Scientist: The target is a STAS/SEC14 domain-containing protein from Flammeovirga, possibly just one domain of it: MNKIYTCNAAVIDVTDFPIVTMTCLSENPTHQDIIEFKALKEKVFDKFDTPFVVIDDSSNIKWISSSARAEYGRLLNEHDKRYQNLLRAYFIVAPNKLMKVILNTMNKIFKREIRQYVYDDIDMARSFAELDSEVIKSISNVS

The starting nanobody, numbered sequentially, is: DVQLQASGGGSVQAGGSLRLSCVASQNMATIRIVGWYRQVPGSQRERVALIYNTYPDYAGSVEGRFTISRDNAKNSIYLQMNNLKPEDSAVYYCRAFKGGSYWGQGTQVTVSS

The predicted pose of the binder on its target:
Amino acid sequence: MNKIYTCNAAVIDVTDFPIVTMTCLSENPTHQDIIEFKALKEKVFDKFDTPFVVIDDSSNIKWISSSARAEYGRLLNEHDKRYQNLLRAYFIVAPNKLMKVILNTMNKIFKREIRQYVYDDIDMARSFAELDSEVIKSISNVS
Amino acid sequence: DVQLQASGGGSVQAGGSLRLSCVASQNMATIRIVGWYRQVPGSQRERVALIYNTYPDYAGSVEGRFTISRDNAKNSIYLQMNNLKPEDSAVYYCRAFKGGSYWGQGTQVTVSS
């Protein structure tokens, strides 16, 4: 049974649901890469019917063009609305200042309906995602 | 940093096989994503295969002919290439993802018709 989903620039891992991990494989994701990622994310996330959290590992990214940044911002704005009832939070790995600045800029432009937490490394992001997932498991038993 | 050393390239006739090896400078058990890419002059590097944890993934053009594997005890990544075609000719690079991407130096594969 396949629990890993890939496109050119991304891997989505659902093996540890309700913790879903997305990893960017590109050091410089293009506008087309983001379009493909959007389609993959929707294919995977639309199947979920219980609350979940996302680890978003962007540690591999060294640069993103202005057009790709704009497309990613539109993706996040759209997906916040699309998934806000089930997706509790993003736990974002962004060790370099470029990604932190990009995320902060997007947050000023688009109202974010889903909480995001930023970490320097994946171990920290996973630790906090695991804590949040325990709350999800408790709630899901009642729901 | 992860340092990667690729080897095993060479010349082979179409239909032949080669096995590429890549040795990592540190314990691979801590590296979740490894892969092989290839490049012909004038083009971008393209993904050939990767392993995410234990799950392999292949480009459509090599599926069924190539097999990626890893041996954490030997800190090694392998690419078994069977039924080689002239269009498989390229420089092959191994890659490891650990807080960033690290690349091997490449090994040339040449498939003659």
């Amino acid at each position: 049974m396949n629990k890993i989903y890939t496109c050119n620039a991304a891997v989505i891992d659902v093996t540890d649901f309700p913790i879903v991990t997305m990893t960017c494989l590109s050091e410089n994701p293009t506008h087309q890469d983001i379009i493909e990622f959007k389609a993959l994310k929707e294919k995977v996330f639309d199947k979920f019917d219980t609350p979940f959290v996302v680890i978003d590992d962007s540690s591999n990214i060294k640069w993103i063009s202005s057009s790709a940044r704009a497309e990613y911002g539109r993706l996040l704005n759209e997906h916040d609305k699309r998934y806000q009832n089930l997706l509790r939070a993003y736990f974002i790995v962004a060790p370099n200042k470029l990604m932190k600045v990009i995320l902060n800029t997007m947050n000023k432009i688009f109202k974010r309906e889903i909480r995001q937490y930023v970490y320097d490394d994946i171990d920290m992001a996973r630790s906090f995602a695991e804590l949040d997932s325990e709350v999800i498991k408790s709630i899901s038993n009642v729901s | 940093d992860v340092q990667l050393q690729a080897s095993g390239g060479g010349s082979v006739q179409a239909g032949g096989s080669l096995r590429l090896s890549c040795v990592a400078s540190q314990n691979m058990a801590t590296i979740r994503i490894v892969g092989w890419y290839r490049q012909v002059p004038g083009s971008q590097r393209e993904r050939v295969a990767l392993i995410y944890n234990t799950y392999p993934d292949y480009a459509g053009s090599v599926e069924g002919r190539f097999t990626i594997s890893r041996d954490n005890a030997k800190n090694s990544i392998y690419l078994q290439m069977n039924n080689l075609k002239p269009e498989d000719s390229a420089v092959y690079y191994c890659r490891a993802f650990k807080g960033g991407s690290y690349w091997g130096q490449g090994t040339q594969v040449t498939v003659s018709s």

Colleague: All structures and outcomes here come from computation, not from experiment.

Scientist: Does D57L/F97P/G100T/S101I weaken binding?

Colleague: Yes, it is predicted to. In the starting design, our incumbent, binder Asp57 hydrogen-bonds to target Thr6, Phe97 rests against target Leu25 and Asn60, Gly100 grazes the target, and Ser101 lies against target Glu27. The mutant has no reliable placement, and no single substitution can be blamed.

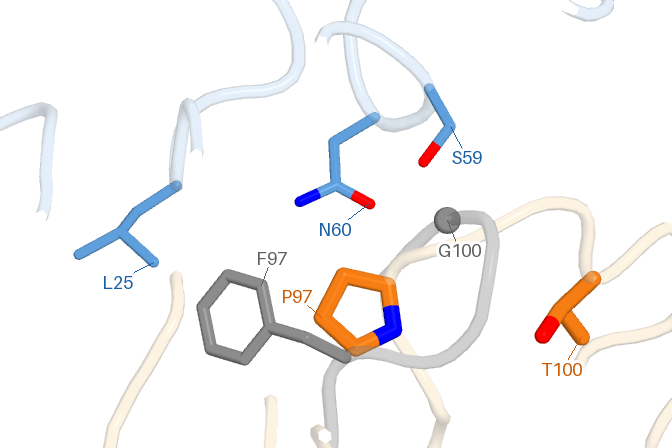
F97P and G100T near target Leu25, Ser59 and Asn60, with old side chains gray, new ones orange and target residues blue. Only one of the repeated predictions is pictured each time, with dashes for its possible hydrogen bonds; the text goes by what most predictions agree on, which may be fewer bonds.

Scientist: Is Y52M better, worse or the same?

Colleague: Worse, by prediction. Tyr52 in the binder's CDR2 covers target Ile4, Val11 and Asp13, and hydrogen-bonds to that aspartate. With methionine, which has neither ring nor hydroxyl, the complex becomes uncertain. The ring may help seat the binder in this setting.

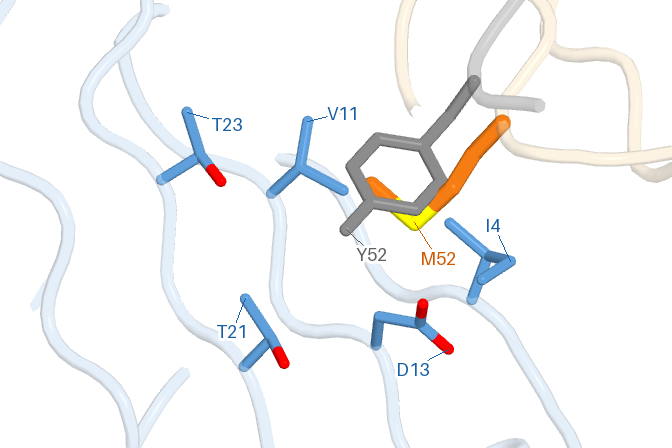
Y52M with target Ile4, Val11 and Asp13.

Scientist: How does Y52E/Y55R/F97N/S101D bind compared with the incumbent?

Colleague: More weakly, according to the model, which finds no dependable pose. The binder gives up the aromatic rings that cover target Ile4, Val11, Thr15 and Leu25. Polar replacements probably suit this largely nonpolar surface poorly, though their individual effects can't be separated.

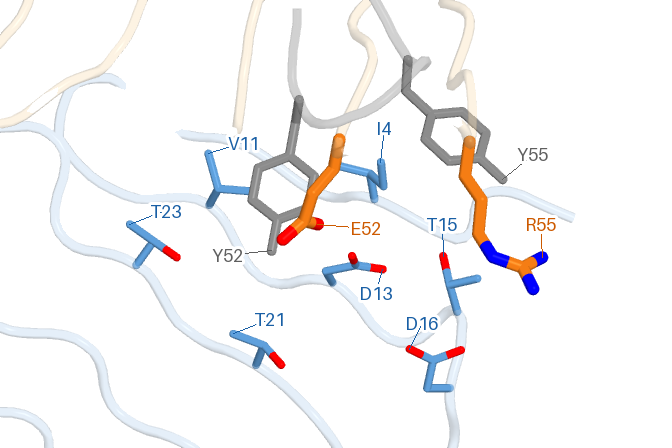
Y52E and Y55R with target Ile4, Val11, Asp13 and Thr15.

Scientist: Is M28L/R32N/I33E/N53R likely to harm binding?

Colleague: Yes, it is predicted to be harmful. Binder Met28 and Asn53 have little contact to lose, but Arg32 forms a salt bridge with the target's Asp57, and Ile33 sits against target Thr23 and Leu25. A carboxylate beside that leucine could be costly, but the mutant has no trustworthy pose to check.

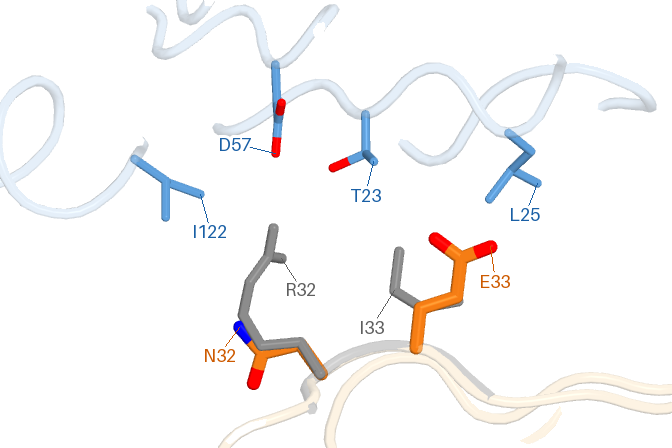
I33E and R32N, laid onto the incumbent's pose, with target Thr23, Leu25 and Asp57.

Scientist: Does G100P weaken binding?

Colleague: No, it strengthens predicted binding, and this mutant becomes the incumbent. Binder residue 100 only brushes target Ser59 and Asn60 before and after, so contacts don't explain the gain. Proline restricts the backbone and may steady CDR3 in a useful shape.

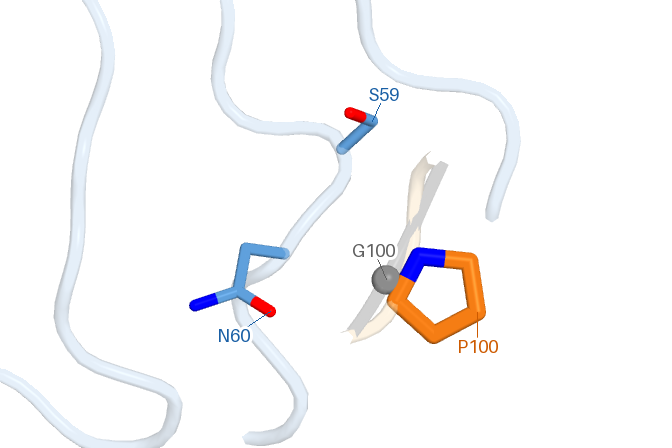
G100P beside target Ser59 and Asn60.

Scientist: Is Y55E better, worse or the same?

Colleague: About the same in the prediction, so it isn't kept. Binder Tyr55 lies against target Ile4 and Thr15, while glutamate retains only Ile4. The hydrogen bond from binder Tyr52 to target Asp13 also goes. Apparently neither that bond nor the ring at 55 is essential.

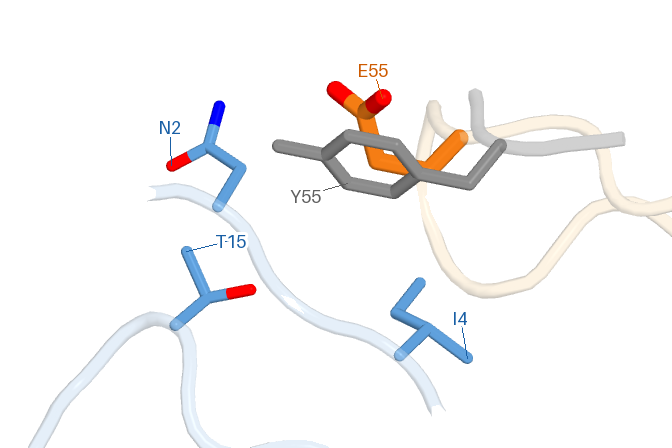
Y55E with target Asn2, Ile4 and Thr15.

Scientist: Describe how I31G/R32N/Y55E/P100K compares with the incumbent.

Colleague: It is expected to bind far more weakly, and can't be placed with confidence. It removes the binder's Arg32 salt bridge and the helpful proline, and puts a flexible glycine into CDR1 at a position with no stable target contact. Y55E is neutral alone, which points to the other substitutions or to the combination.

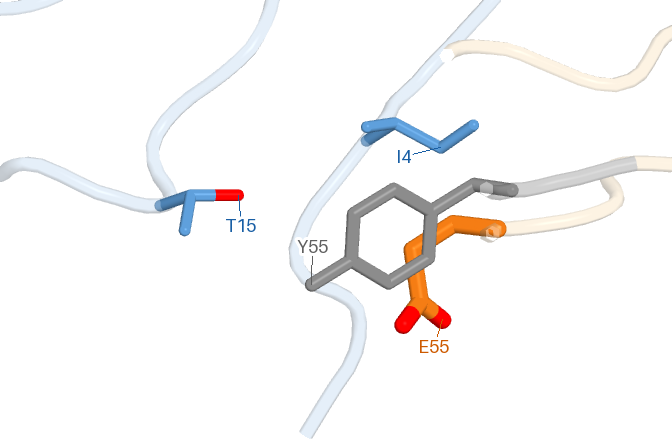
Y55E near target Ile4 and Thr15.

Scientist: Is R95F likely to be harmful?

Colleague: No, it is predicted to be roughly neutral, and the incumbent stays. Binder Arg95 hydrogen-bonds to the backbone of target Leu25, whereas phenylalanine makes nonpolar contact with that residue. The binder's framework gains hydrogen bonds, from Tyr37 to target Asn8 and from Gln44 to target Thr30. But its Arg32 loses the salt bridge and Ile33 leaves target Thr23, so gains and losses may cancel.

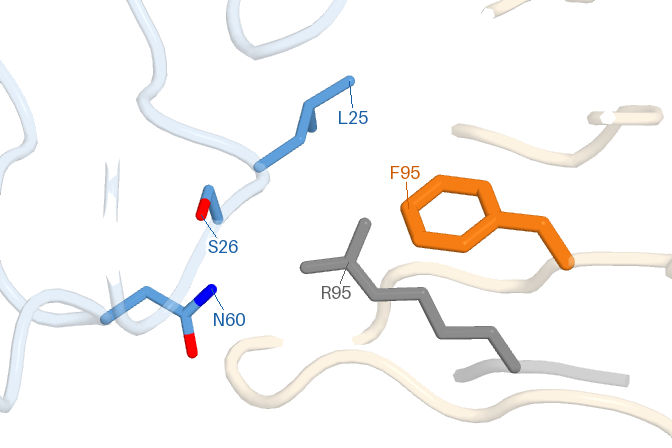
R95F with target Leu25, Ser26 and Asn60.

Scientist: Does I33L/Y52M/Y55E/R95F weaken binding?

Colleague: No, predicted binding is much stronger, making this the new incumbent. The pose shifts. Binder Leu33 keeps target Leu25 and exchanges Thr23 for Val11, while Phe95 also settles against Leu25. Met52 covers the same target residues as the tyrosine, without the hydrogen bond, and Glu55 meets target Lys3 and Ile4. Framework Tyr37 and Arg45 gain hydrogen bonds to target Asn8. The binder loses Arg32's bridge to target Asp57 and Ser101's backbone bond to target Asn60.

Scientist: Which substitution accounts for that?

Colleague: None can be singled out. Alone, Y52M is unfavorable and Y55E and R95F are neutral, while I33L is never tested separately. The shifted pose may suit side chains that offer nothing in the earlier one.

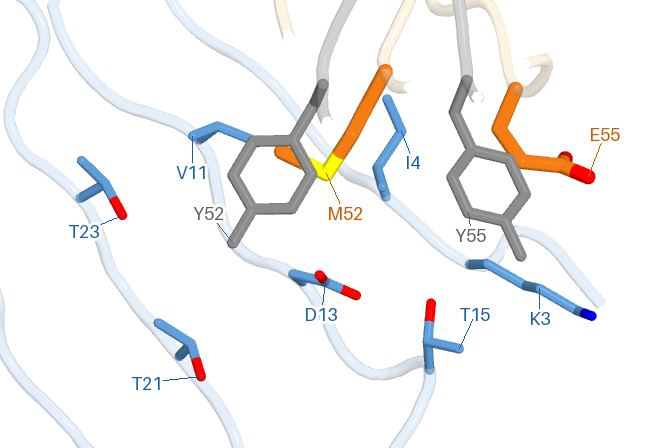
Y52M and Y55E with target Lys3, Ile4, Val11 and Asp13.

Scientist: Is E55Q/D57S/F97D/P100E better, worse or the same?

Colleague: Far worse, as computed, with no convincing pose. In the incumbent, binder Asp57 hydrogen-bonds to both side chain and backbone of target Thr6, and Phe97 spans target Thr23, Leu25 and Asn60. Replacing that ring with a charge is a plausible cause, but Glu55 and Pro100 are lost too.

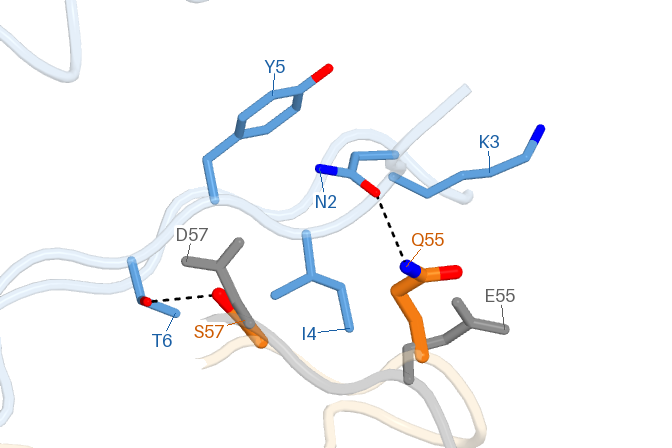
D57S and E55Q with target Lys3, Ile4 and Thr6.

Scientist: How does L50E bind compared with the incumbent?

Colleague: Far more weakly, the model suggests, and its position on the target is unresolved. Binder Leu50 nestles against target Thr6. Glutamate there would probably have to shed water without finding a compensating positive charge.

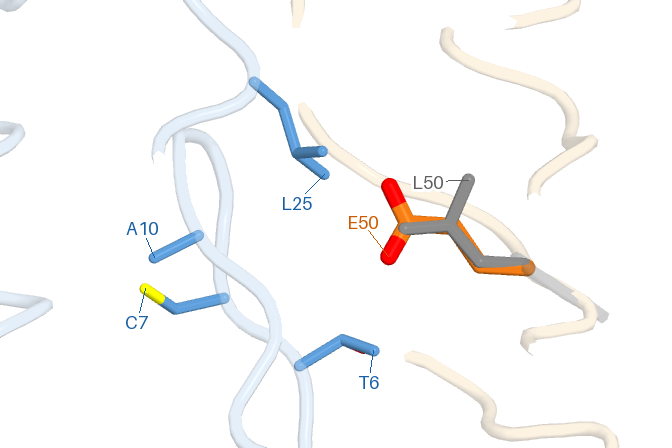
L50E, laid onto the incumbent's pose, with target Thr6, Cys7, Ala10 and Leu25.

Scientist: Is D57W likely to harm binding?

Colleague: Yes, the predicted harm is large. Binder Asp57 fits against target Ile4 and Thr6, hydrogen-bonding to the latter. Tryptophan can't reproduce the carboxylate's bonds and may be too bulky beside this strand. No credible pose emerges.

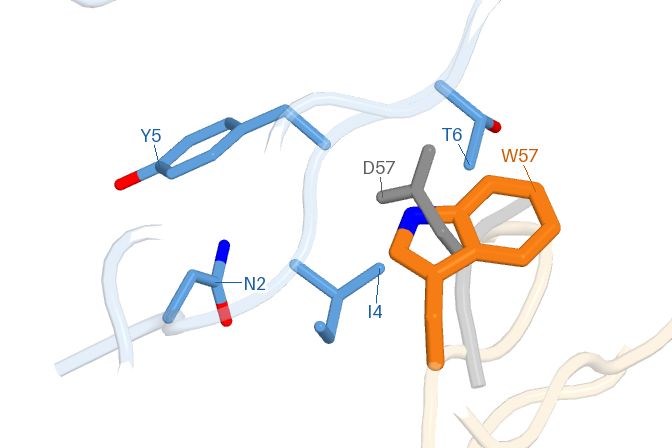
D57W with target Ile4, Tyr5 and Thr6.

Scientist: Does P56L weaken binding?

Colleague: Yes, greatly, in the prediction, and the binder has no settled placement. Its Pro56 only skims target Ile4, so direct contact hardly explains this. The proline may instead shape CDR2 so that its neighbors meet the target.

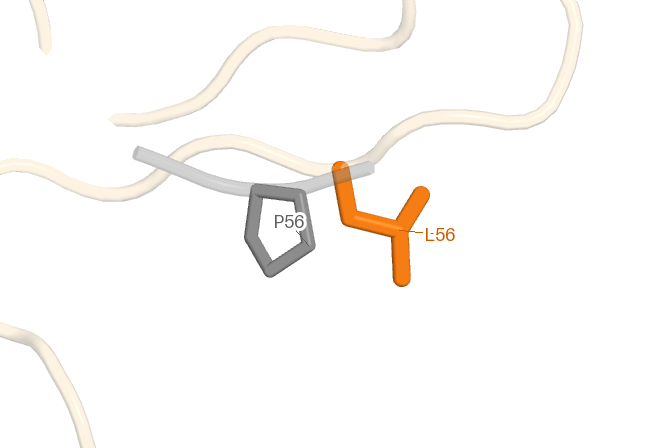
P56L, with no target residue close enough to be drawn.

Scientist: Is D57T better, worse or the same?

Colleague: Better, by prediction, and it takes over as incumbent. Binder Thr57 stays against target Ile4 and Thr6 and still hydrogen-bonds to the Thr6 side chain, though no longer to its backbone. The contacts show no gain, but a compact, uncharged residue may be easier to bury, and its methyl group should suit Ile4.

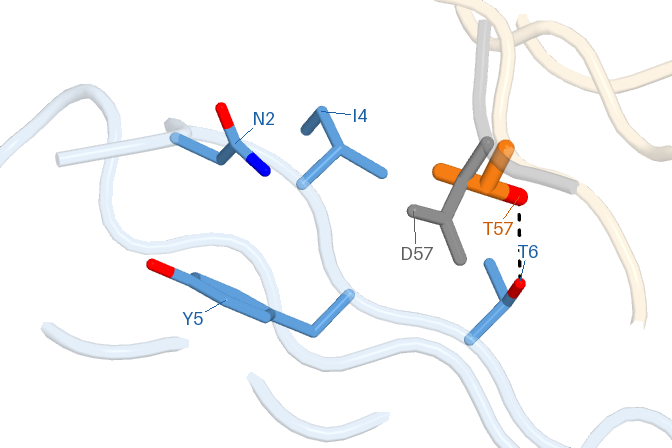
D57T with target Ile4, Tyr5 and Thr6.

Scientist: Describe how L33M compares with the incumbent.

Colleague: Its modelled binding is far weaker, so leucine stays. Binder Met33 still touches target Val11 and Leu25, but neighboring Arg32 loses the salt bridge it makes with target Asp13 in the incumbent. The longer, unbranched side chain may fit less snugly and disturb CDR1.

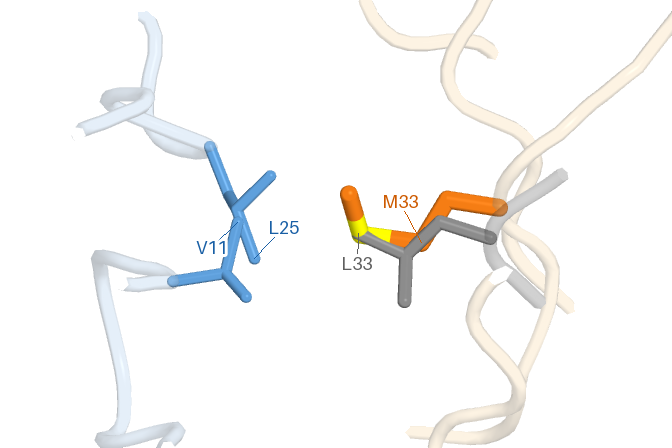
L33M with target Val11 and Leu25.

Scientist: Which design is best overall?

Colleague: The one carrying I33L/Y52M/Y55E/D57T/R95F/G100P, which has a confidently modelled interface and is predicted to bind far better than the start: DVQLQASGGGSVQAGGSLRLSCVASQNMATIRLVGWYRQVPGSQRERVALIMNTEPTYAGSVEGRFTISRDNAKNSIYLQMNNLKPEDSAVYYCFAFKGPSYWGQGTQVTVSS

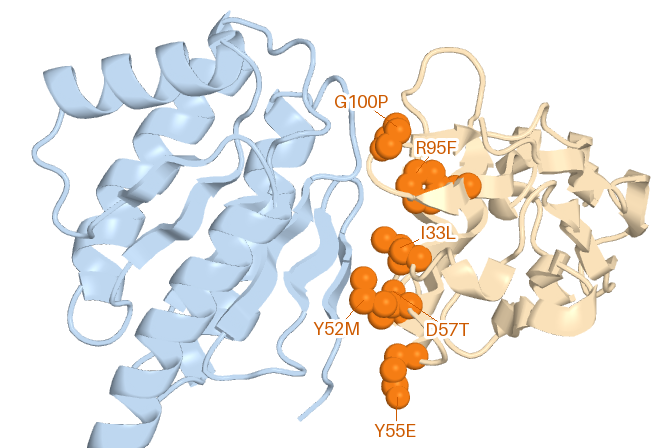
The whole final complex, target pale blue and binder pale orange, with side chains that differ from the start as orange spheres.

Scientist: What does this target want from a binder?

Colleague: The predictions favor nonpolar cover for the target's strands and nearby Leu25. Binder Leu33 meets target Val11 and Leu25, Leu50 meets Thr6, Met52 meets Ile4, and Phe97 spans Thr23, Leu25 and Asn60. Met52, Glu55 and Phe95 are favored only as a set with Leu33. At binder position 57, a small residue that both fits and hydrogen-bonds does best, namely threonine against target Thr6.

Polar contacts complete the modelled interface. Binder Arg32 pairs with target Asp13, and Ser101 bonds to target Leu25 and Asn60. Framework Tyr37, Arg45 and Arg47 hold the target stretch from Thr6 to Asn8, while Gln44 reaches target Thr30 and Asp33.

The predictions also favor prolines at binder positions 56 and 100, probably for loop shape. They argue against a negative charge at 50, a bulky ring at 57 and methionine at 33 and, less certainly, against polar replacements for Phe97.